The starting design is a 77-residue helical minibinder set against small ribosomal subunit protein bS6 from Chlamydia pneumoniae.

Target: MGKKENQLYEGAYVFSVTLSEEARRKALDKVISGITNYGGEIHKIHDQGRKKLAYTIRGAREGYYYFIYFSVSPGAITELWKEYHLNEDLLRFMTLRADSVKEVLEFASLPE

Starting binder: GEDEEIARALASARSERELARAVRRARRRLEERRVSREAAREFMRAFFNNPFADRDLIEEFEELARRMGLVSKSRSR

The predicted pose of the binder on its target:
């Protein structure tokens, strides 16, 4: 069966830099509320800060990056995807299955 | 090791061409299935965080990650 068992995920999100700080917080809260509305639980939020985007589309060169560890029913992922796709504040998003919550996220160091 | 070099290449690429080369290295490594699930997630995180990821590269890499069981859903536009 397995139709109700929650699983752990890592979500990656990039919000538009054109959002004010208040609007960005509300956009992040919307993502969190979407997860909890489906019976999910937030375990950790990694605020990666403001980073450059790959494309300078409509003048935007940066975005706000977040990685969120959460658990939710696998069935809810499809519905969350639909909500994310309609969310104009989200420039990019990706959901990975996770085995554990990482308390610290570090990327590979760049050579000088 | 090689996995650390690939993650670094994904993170440090500063053009679509450089990133595409790093993605091809990462894809080959993933297809060999000699990479731990955590290392594969590091590839995906480094790629996601790179500012030069374009739509074609995103779709290509996410499709591979989905076949590997790492991704349930992703934006594919």
């Amino acid at each position: 069966m397995g139709k109700k068992e929650n699983q752990l995920y890592e979500g990656a999100y990039v919000f538009s830099v054109t959002l004010s700080e208040e609007a960005r917080r509300k956009a992040l809260d919307k993502v969190i509320s979407g997860i909890t509305n489906y019976g999910g639980e937030i375990h950790k939020i990694h605020d990666q800060g403001r980073k450059k985007l790959a494309y300078t589309i409509r003048g935007a060169r940066e975005g706000y990056y977040y990685f969120i560890y959460f658990s939710v029913s696998p069935g809810a992922i499809t519905e969350l995807w639909k909500e994310y796709h309609l969310n104009e504040d989200l420039l990019r998003f990706m959901t990975l299955r996770a085995d554990s919550v990482k308390e610290v996220l570090e990327f590979a160091s760049l050579p000088e | 090791g090689e996995d650390e070099e690939i993650a670094r290449a994904l993170a440090s690429a500063r053009s679509e061409r450089e990133l595409a080369r790093a993605v091809r290295r990462a894809r080959r490594r993933l297809e060999e299935r000699r990479v731990s699930r955590e290392a594969a997630r590091e590839f995906m995180r480094a790629f996601f965080n790179n500012p030069f990821a374009d739509r074609d590269l995103i779709e290509e890499f996410e499709e591979l990650a989905r076949r590997m069981g790492l991704v349930s859903k992703s934006r594919s536009r």

The binder's third helix lies across the target's strands. Its Met44 and Phe48 meet a largely hydrophobic surface around target Met94, while its Arg37, Glu38, Arg41 and Arg45 form salt bridges. The following loop rests by target Ala54 and Tyr55, and the binder's tail reaches target Ile77, Trp81 and His85. All structures and outcomes here are a model's predictions, untested by experiment. Each mutant carries changes to the incumbent, the best binder so far.

The first mutant changes arginine 8 to glutamate, asparagine 49 to glutamate, lysine 73 to leucine and arginine 75 to phenylalanine. Predicted affinity falls, and the starting design stays. Originally, Arg8 touches target Ala108, Asn49 hydrogen-bonds to target Lys51, and the two tail residues lie against target Ile77, Trp81 and Phe93. The mutant cannot be placed reliably, so neither its large shift toward negative charge nor any single change can be blamed.

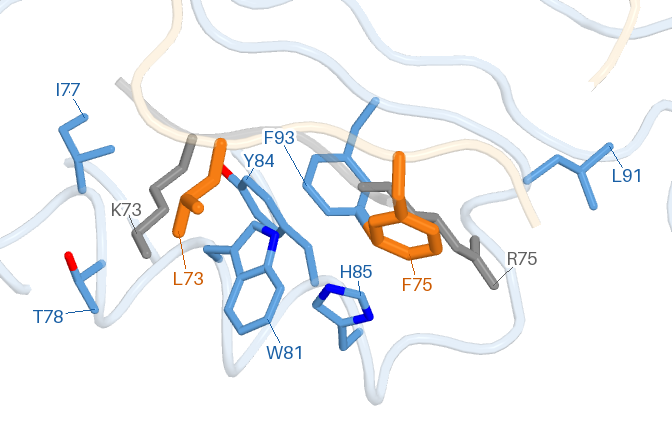
Arginine 75 to phenylalanine and lysine 73 to leucine near target Ile77, Trp81 and Phe93, with old side chains gray, new ones orange and target residues blue. These views use one predicted model apiece and draw its polar contacts as dashes; the description keeps to bonds found in a majority of the models.

Next come serine 72 to proline, lysine 73 to glutamate, serine 74 to glycine and arginine 75 to tryptophan. This mutant is inferior by the score and is dropped. In the incumbent, both serines only graze the target, while Lys73 and Arg75 lean on it more fully. Replacing those long, positive side chains may be the cost, but there is no dependable new structure to check.

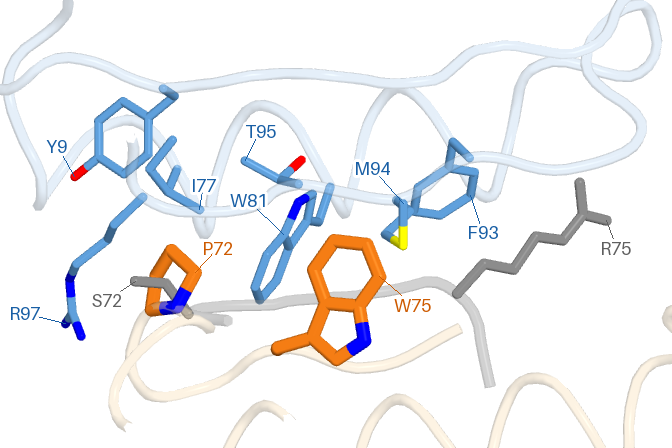
Arginine 75 to tryptophan and serine 72 to proline near target Tyr9, Trp81 and Phe93, with the old binder overlaid on the new pose.

Phenylalanine 52 to tyrosine, alanine 53 to valine, phenylalanine 61 to leucine and serine 72 to proline follow. Predicted affinity rises slightly, and all four are kept. Where Ser72 hardly reached the target, Pro72 nestles against target Tyr9, Ile77, Trp81 and Thr95, a plausible home for a nonpolar ring. Binder Tyr52 and Val53 touch only lightly and Leu61 has no lasting contact, though the proline's share is not isolated.

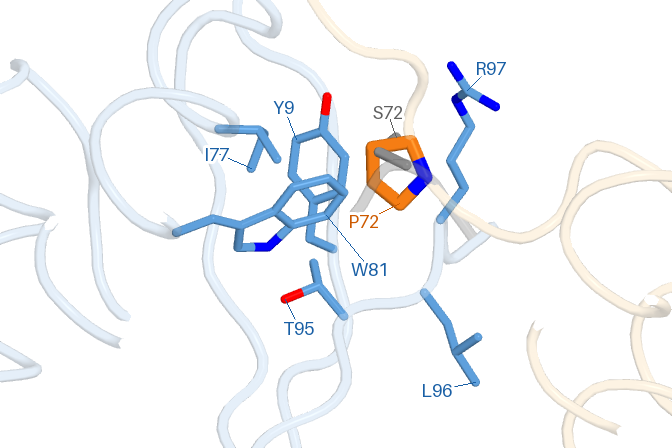
Serine 72 to proline among target Tyr9, Ile77, Trp81 and Thr95.

Aspartate 54 to serine, made alone, is predicted to be strongly deleterious and is discarded. In the incumbent, Asp54 merely brushes target Tyr55, yet the mutant has no reliable placement. The contacts do not explain this. One possibility is that the aspartate helps shape the binder's loop just before the fourth helix.

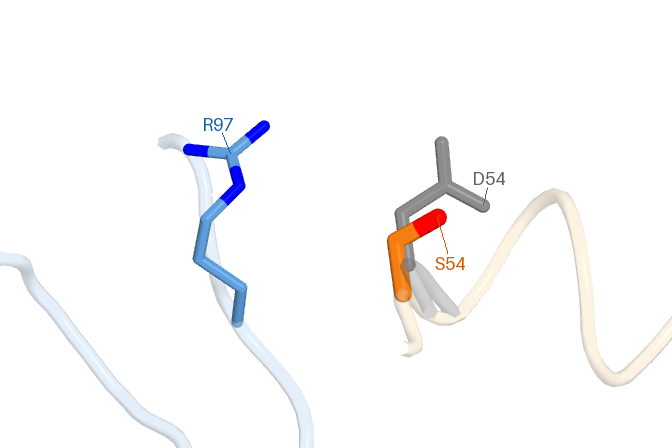
Aspartate 54 to serine, with target Arg97 drawn and the old binder overlaid on the new pose.

Alanine 11 to leucine with leucine 30 to methionine leaves predicted affinity about level, so the incumbent stands. In the first helix, the longer Leu11 rests on target Ala108 and Leu110, while Met30 stays out of the interface. The binder also shifts, and its Arg45 loses packing against target Glu10 and Phe67, so gains and losses may cancel.

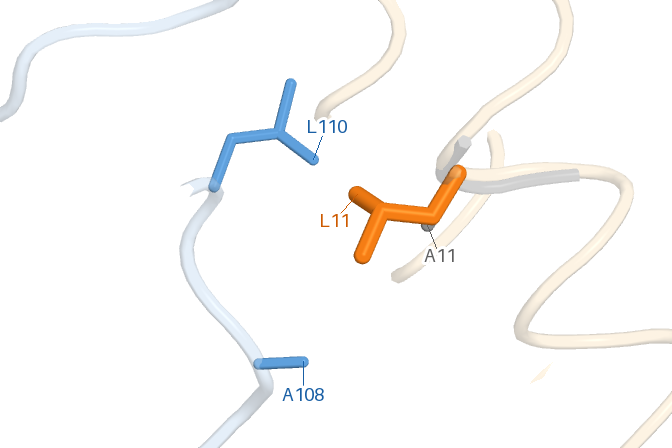
Alanine 11 to leucine beside target Ala108 and Leu110, with the old binder overlaid on the new pose.

Asparagine 49 to leucine is slightly superior by the score and becomes the incumbent. This third-helix position gives up a hydrogen bond to target Lys51 but still lies against that lysine and target Phe107, and now reaches target Tyr65 too. Two aromatic rings and a lysine's hydrocarbon stem appear to suit leucine a little better than a polar amide.

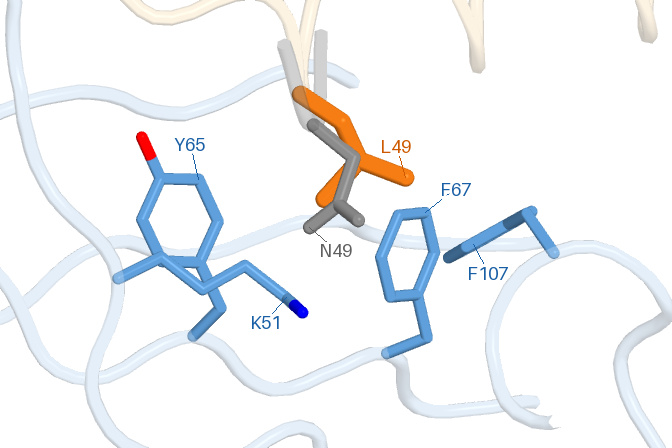
Asparagine 49 to leucine among target Lys51, Tyr65, Phe67 and Phe107.

Leucine 49 to phenylalanine with proline 51 to leucine is predicted to be neutral, and neither is kept. Phe49 retains the leucine's partners and adds target Phe67. Loop position 51 trades target Leu53 and Ala54 for target Arg92, whose hydrogen bond with the backbone of binder Phe48 disappears. An aromatic ring seems to fit at 49, but the pair brings no net benefit.

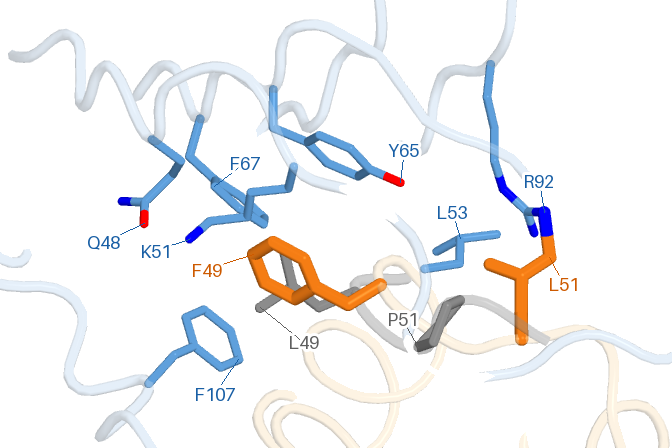
Leucine 49 to phenylalanine and proline 51 to leucine near target Tyr65, Phe67, Arg92 and Phe107.

With arginine 45 to methionine, leucine 49 to tyrosine and tyrosine 52 to leucine, the binder is far less likely to bind, by the model, and the incumbent holds. Arg45 had formed a salt bridge with target Glu10 while lying against target Phe67 and Phe107. Methionine cannot supply that charge, which makes it a suspect. However, Leu49's packing is also at stake, and no trustworthy structure emerges to separate the effects.

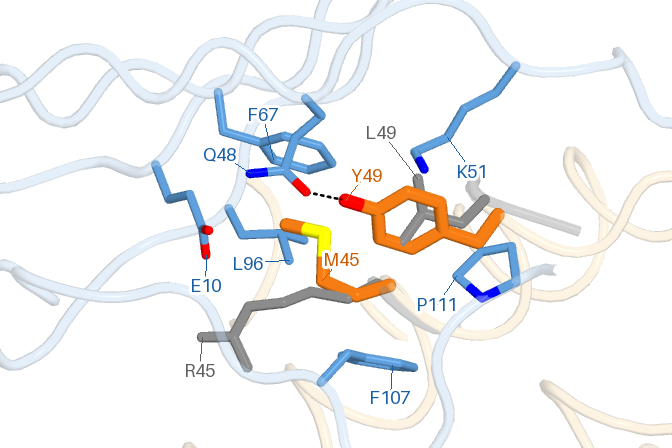
Arginine 45 to methionine and leucine 49 to tyrosine near target Glu10, Lys51, Phe67 and Phe107.

Proline 72 to serine, a reversal, is about equal by the score, and the proline stays. Serine loses target Tyr9 and Ile77, keeps target Trp81 and Thr95, and adds a backbone hydrogen bond to the latter. The binder shifts, bringing its Arg14 to target Glu112. These new contacts may compensate, which cautions against crediting proline alone for the earlier gain.

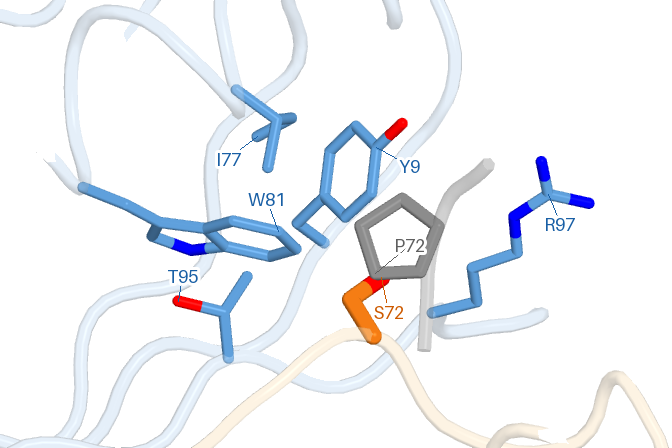
Proline 72 to serine beside target Tyr9, Ile77, Trp81 and Thr95.

The next mutant combines methionine 44 to leucine, arginine 55 to aspartate and serine 74 to glycine. Predicted affinity is higher, and all three carry forward. Leu44 covers target Met94 and Leu96 as methionine did, perhaps with less flexibility to lose, while position 55 has no persistent contact either way. Glycine may help the tail settle, since binder Ser76 now meets target Trp81 and hydrogen-bonds through its backbone to target His85. The credit belongs to the set.

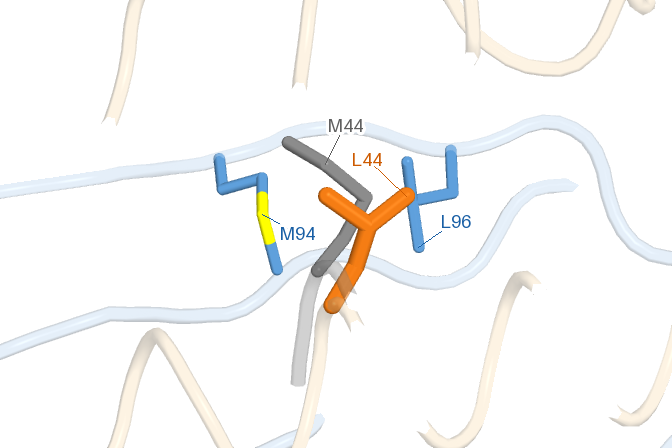
Methionine 44 to leucine against target Met94 and Leu96.

Glutamate 4 to aspartate, valine 53 to alanine, proline 72 to serine and glycine 74 to threonine together are probably inferior by the score, and are not adopted. Ala53 and Ser72 exchange packing for backbone hydrogen bonds to target Arg92 and Thr95, respectively, while Asp4 and Thr74 make little or no contact. Binder Gly69 and Leu70 lose their backbone hydrogen bonds to target Arg97, suggesting a less well seated tail.

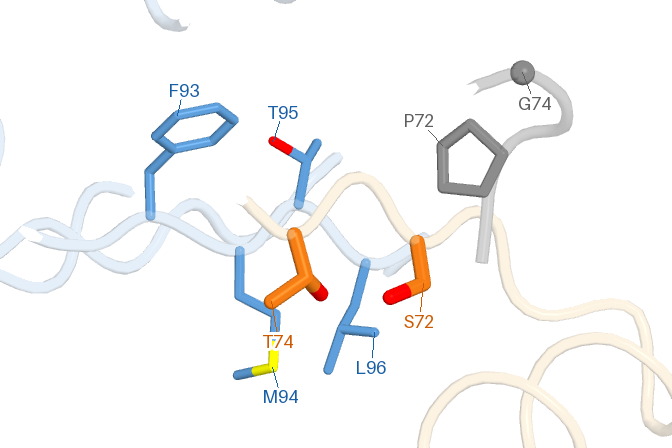
Proline 72 to serine and glycine 74 to threonine near target Phe93, Met94 and Thr95, with the old binder overlaid on the new pose.

Alanine 11 to leucine with lysine 73 to proline is predicted to be beneficial, giving a new incumbent. Position 11 moves from target Ala108 to target Phe107, a good hydrophobic partner for leucine. Pro73, like the lysine, only skims target Thr78, Trp81 and Arg97, but may stiffen the tail. Leu11 appeared earlier in a neutral mutant, so the gain could depend on the proline or on the altered background.

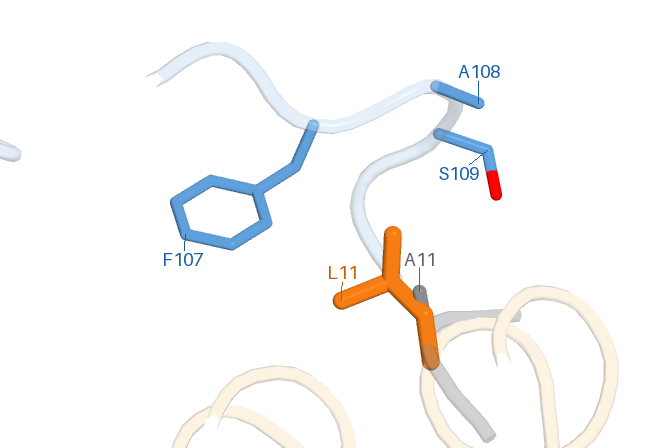
Alanine 11 to leucine beside target Phe107, Ala108 and Ser109.

Serine 76 to proline leaves predicted affinity essentially unchanged, so serine remains. Proline preserves the contact with target Trp81 and the backbone hydrogen bond to target His85, and adds target Phe93. Elsewhere, binder Pro51 leaves target Ala54. Because the hydrogen bond uses the backbone, either side chain may serve.

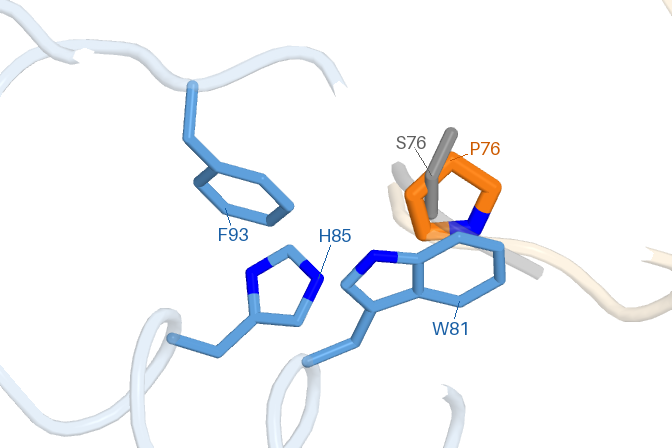
Serine 76 to proline near target Trp81, His85 and Phe93.

With glutamate 16 to tryptophan and arginine 45 to tryptophan, predicted affinity falls sharply, and the mutant is rejected. Position 16 has no stable contact before or after. Trp45 spreads over target Ala12, Phe67, Met94, Leu96 and Phe107, but offers target Glu10 a hydrogen bond in place of a salt bridge. The binder shifts, and its Arg41 turns to target Glu10, abandoning contacts with target Leu96, Arg97 and Ala98. Broader packing apparently does not repay the lost charge and displaced neighbor.

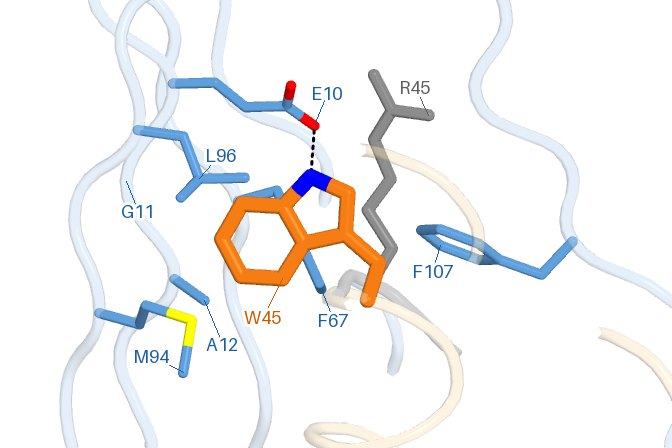
Arginine 45 to tryptophan among target Glu10, Phe67, Met94, Leu96 and Phe107.

Glutamate 16 to methionine, leucine 44 to lysine and proline 73 to valine give a much lower predicted affinity, and the incumbent is retained. Of the replaced residues, only Leu44 sits firmly on the target, at Met94 and Leu96. Burying a charge on that nonpolar patch is the likeliest cause, although the mutant yields no credible arrangement to confirm it.

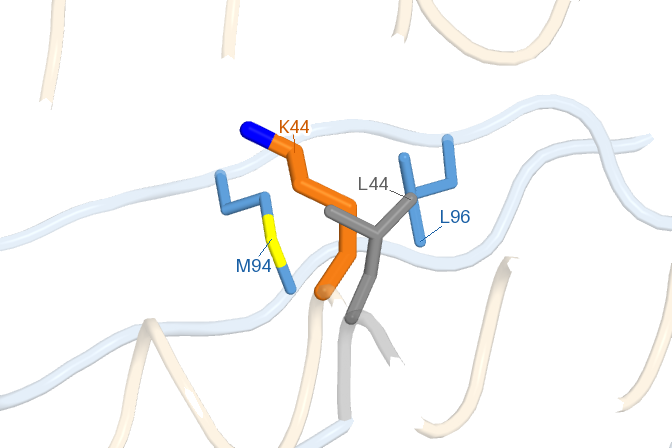
Leucine 44 to lysine by target Met94 and Leu96.

The best design overall is the incumbent that gained Leu11 and Pro73, and its predicted affinity is far higher than the start's. It also carries Leu44, Leu49, Tyr52, Val53, Asp55, Leu61, Pro72 and Gly74. Its interface is modelled with moderate confidence, and here binder Asp55 forms a salt bridge with target Arg92.

Final binder: GEDEEIARALLSARSERELARAVRRARRRLEERRVSREAAREFLRAFFLNPYVDDDLIEELEELARRMGLVPPGRSR

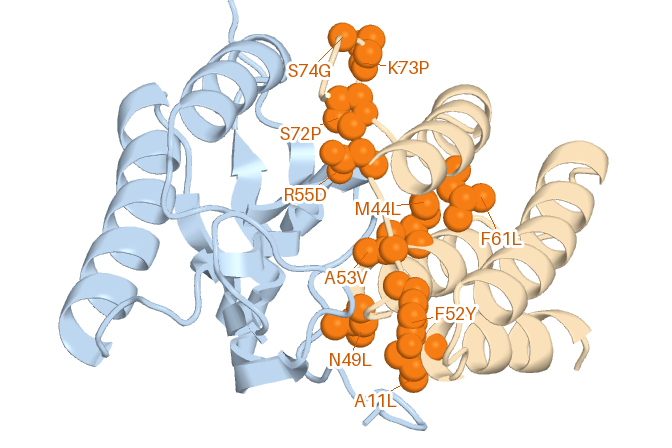
The final complex, with the target pale blue, the binder pale orange and side chains that differ from the start as orange spheres.

The predictions favor a helix that lays hydrophobic side chains across the target's strands: leucine at 44 for target Met94 and Leu96, phenylalanine at 48, and leucine at 49 for target Tyr65, Phe67 and Phe107. Matching charges border this patch, with binder Arg45 paired to target Glu10, binder Arg37 and Arg41 to target Asp99, and binder Glu38 to target Lys102. Positions 37, 38, 41 and 48 are never varied, so their roles rest on contacts alone.

Around that core, the predictions favor binder Leu11 against target Phe107 and a tail of Pro72, Pro73 and Gly74 near target Trp81, though these gains come in combinations. They argue against replacing binder Asp54 with serine despite its faint contact and, on the evidence of combined changes, against putting lysine at 44 or trading Arg45 for a hydrophobic side chain.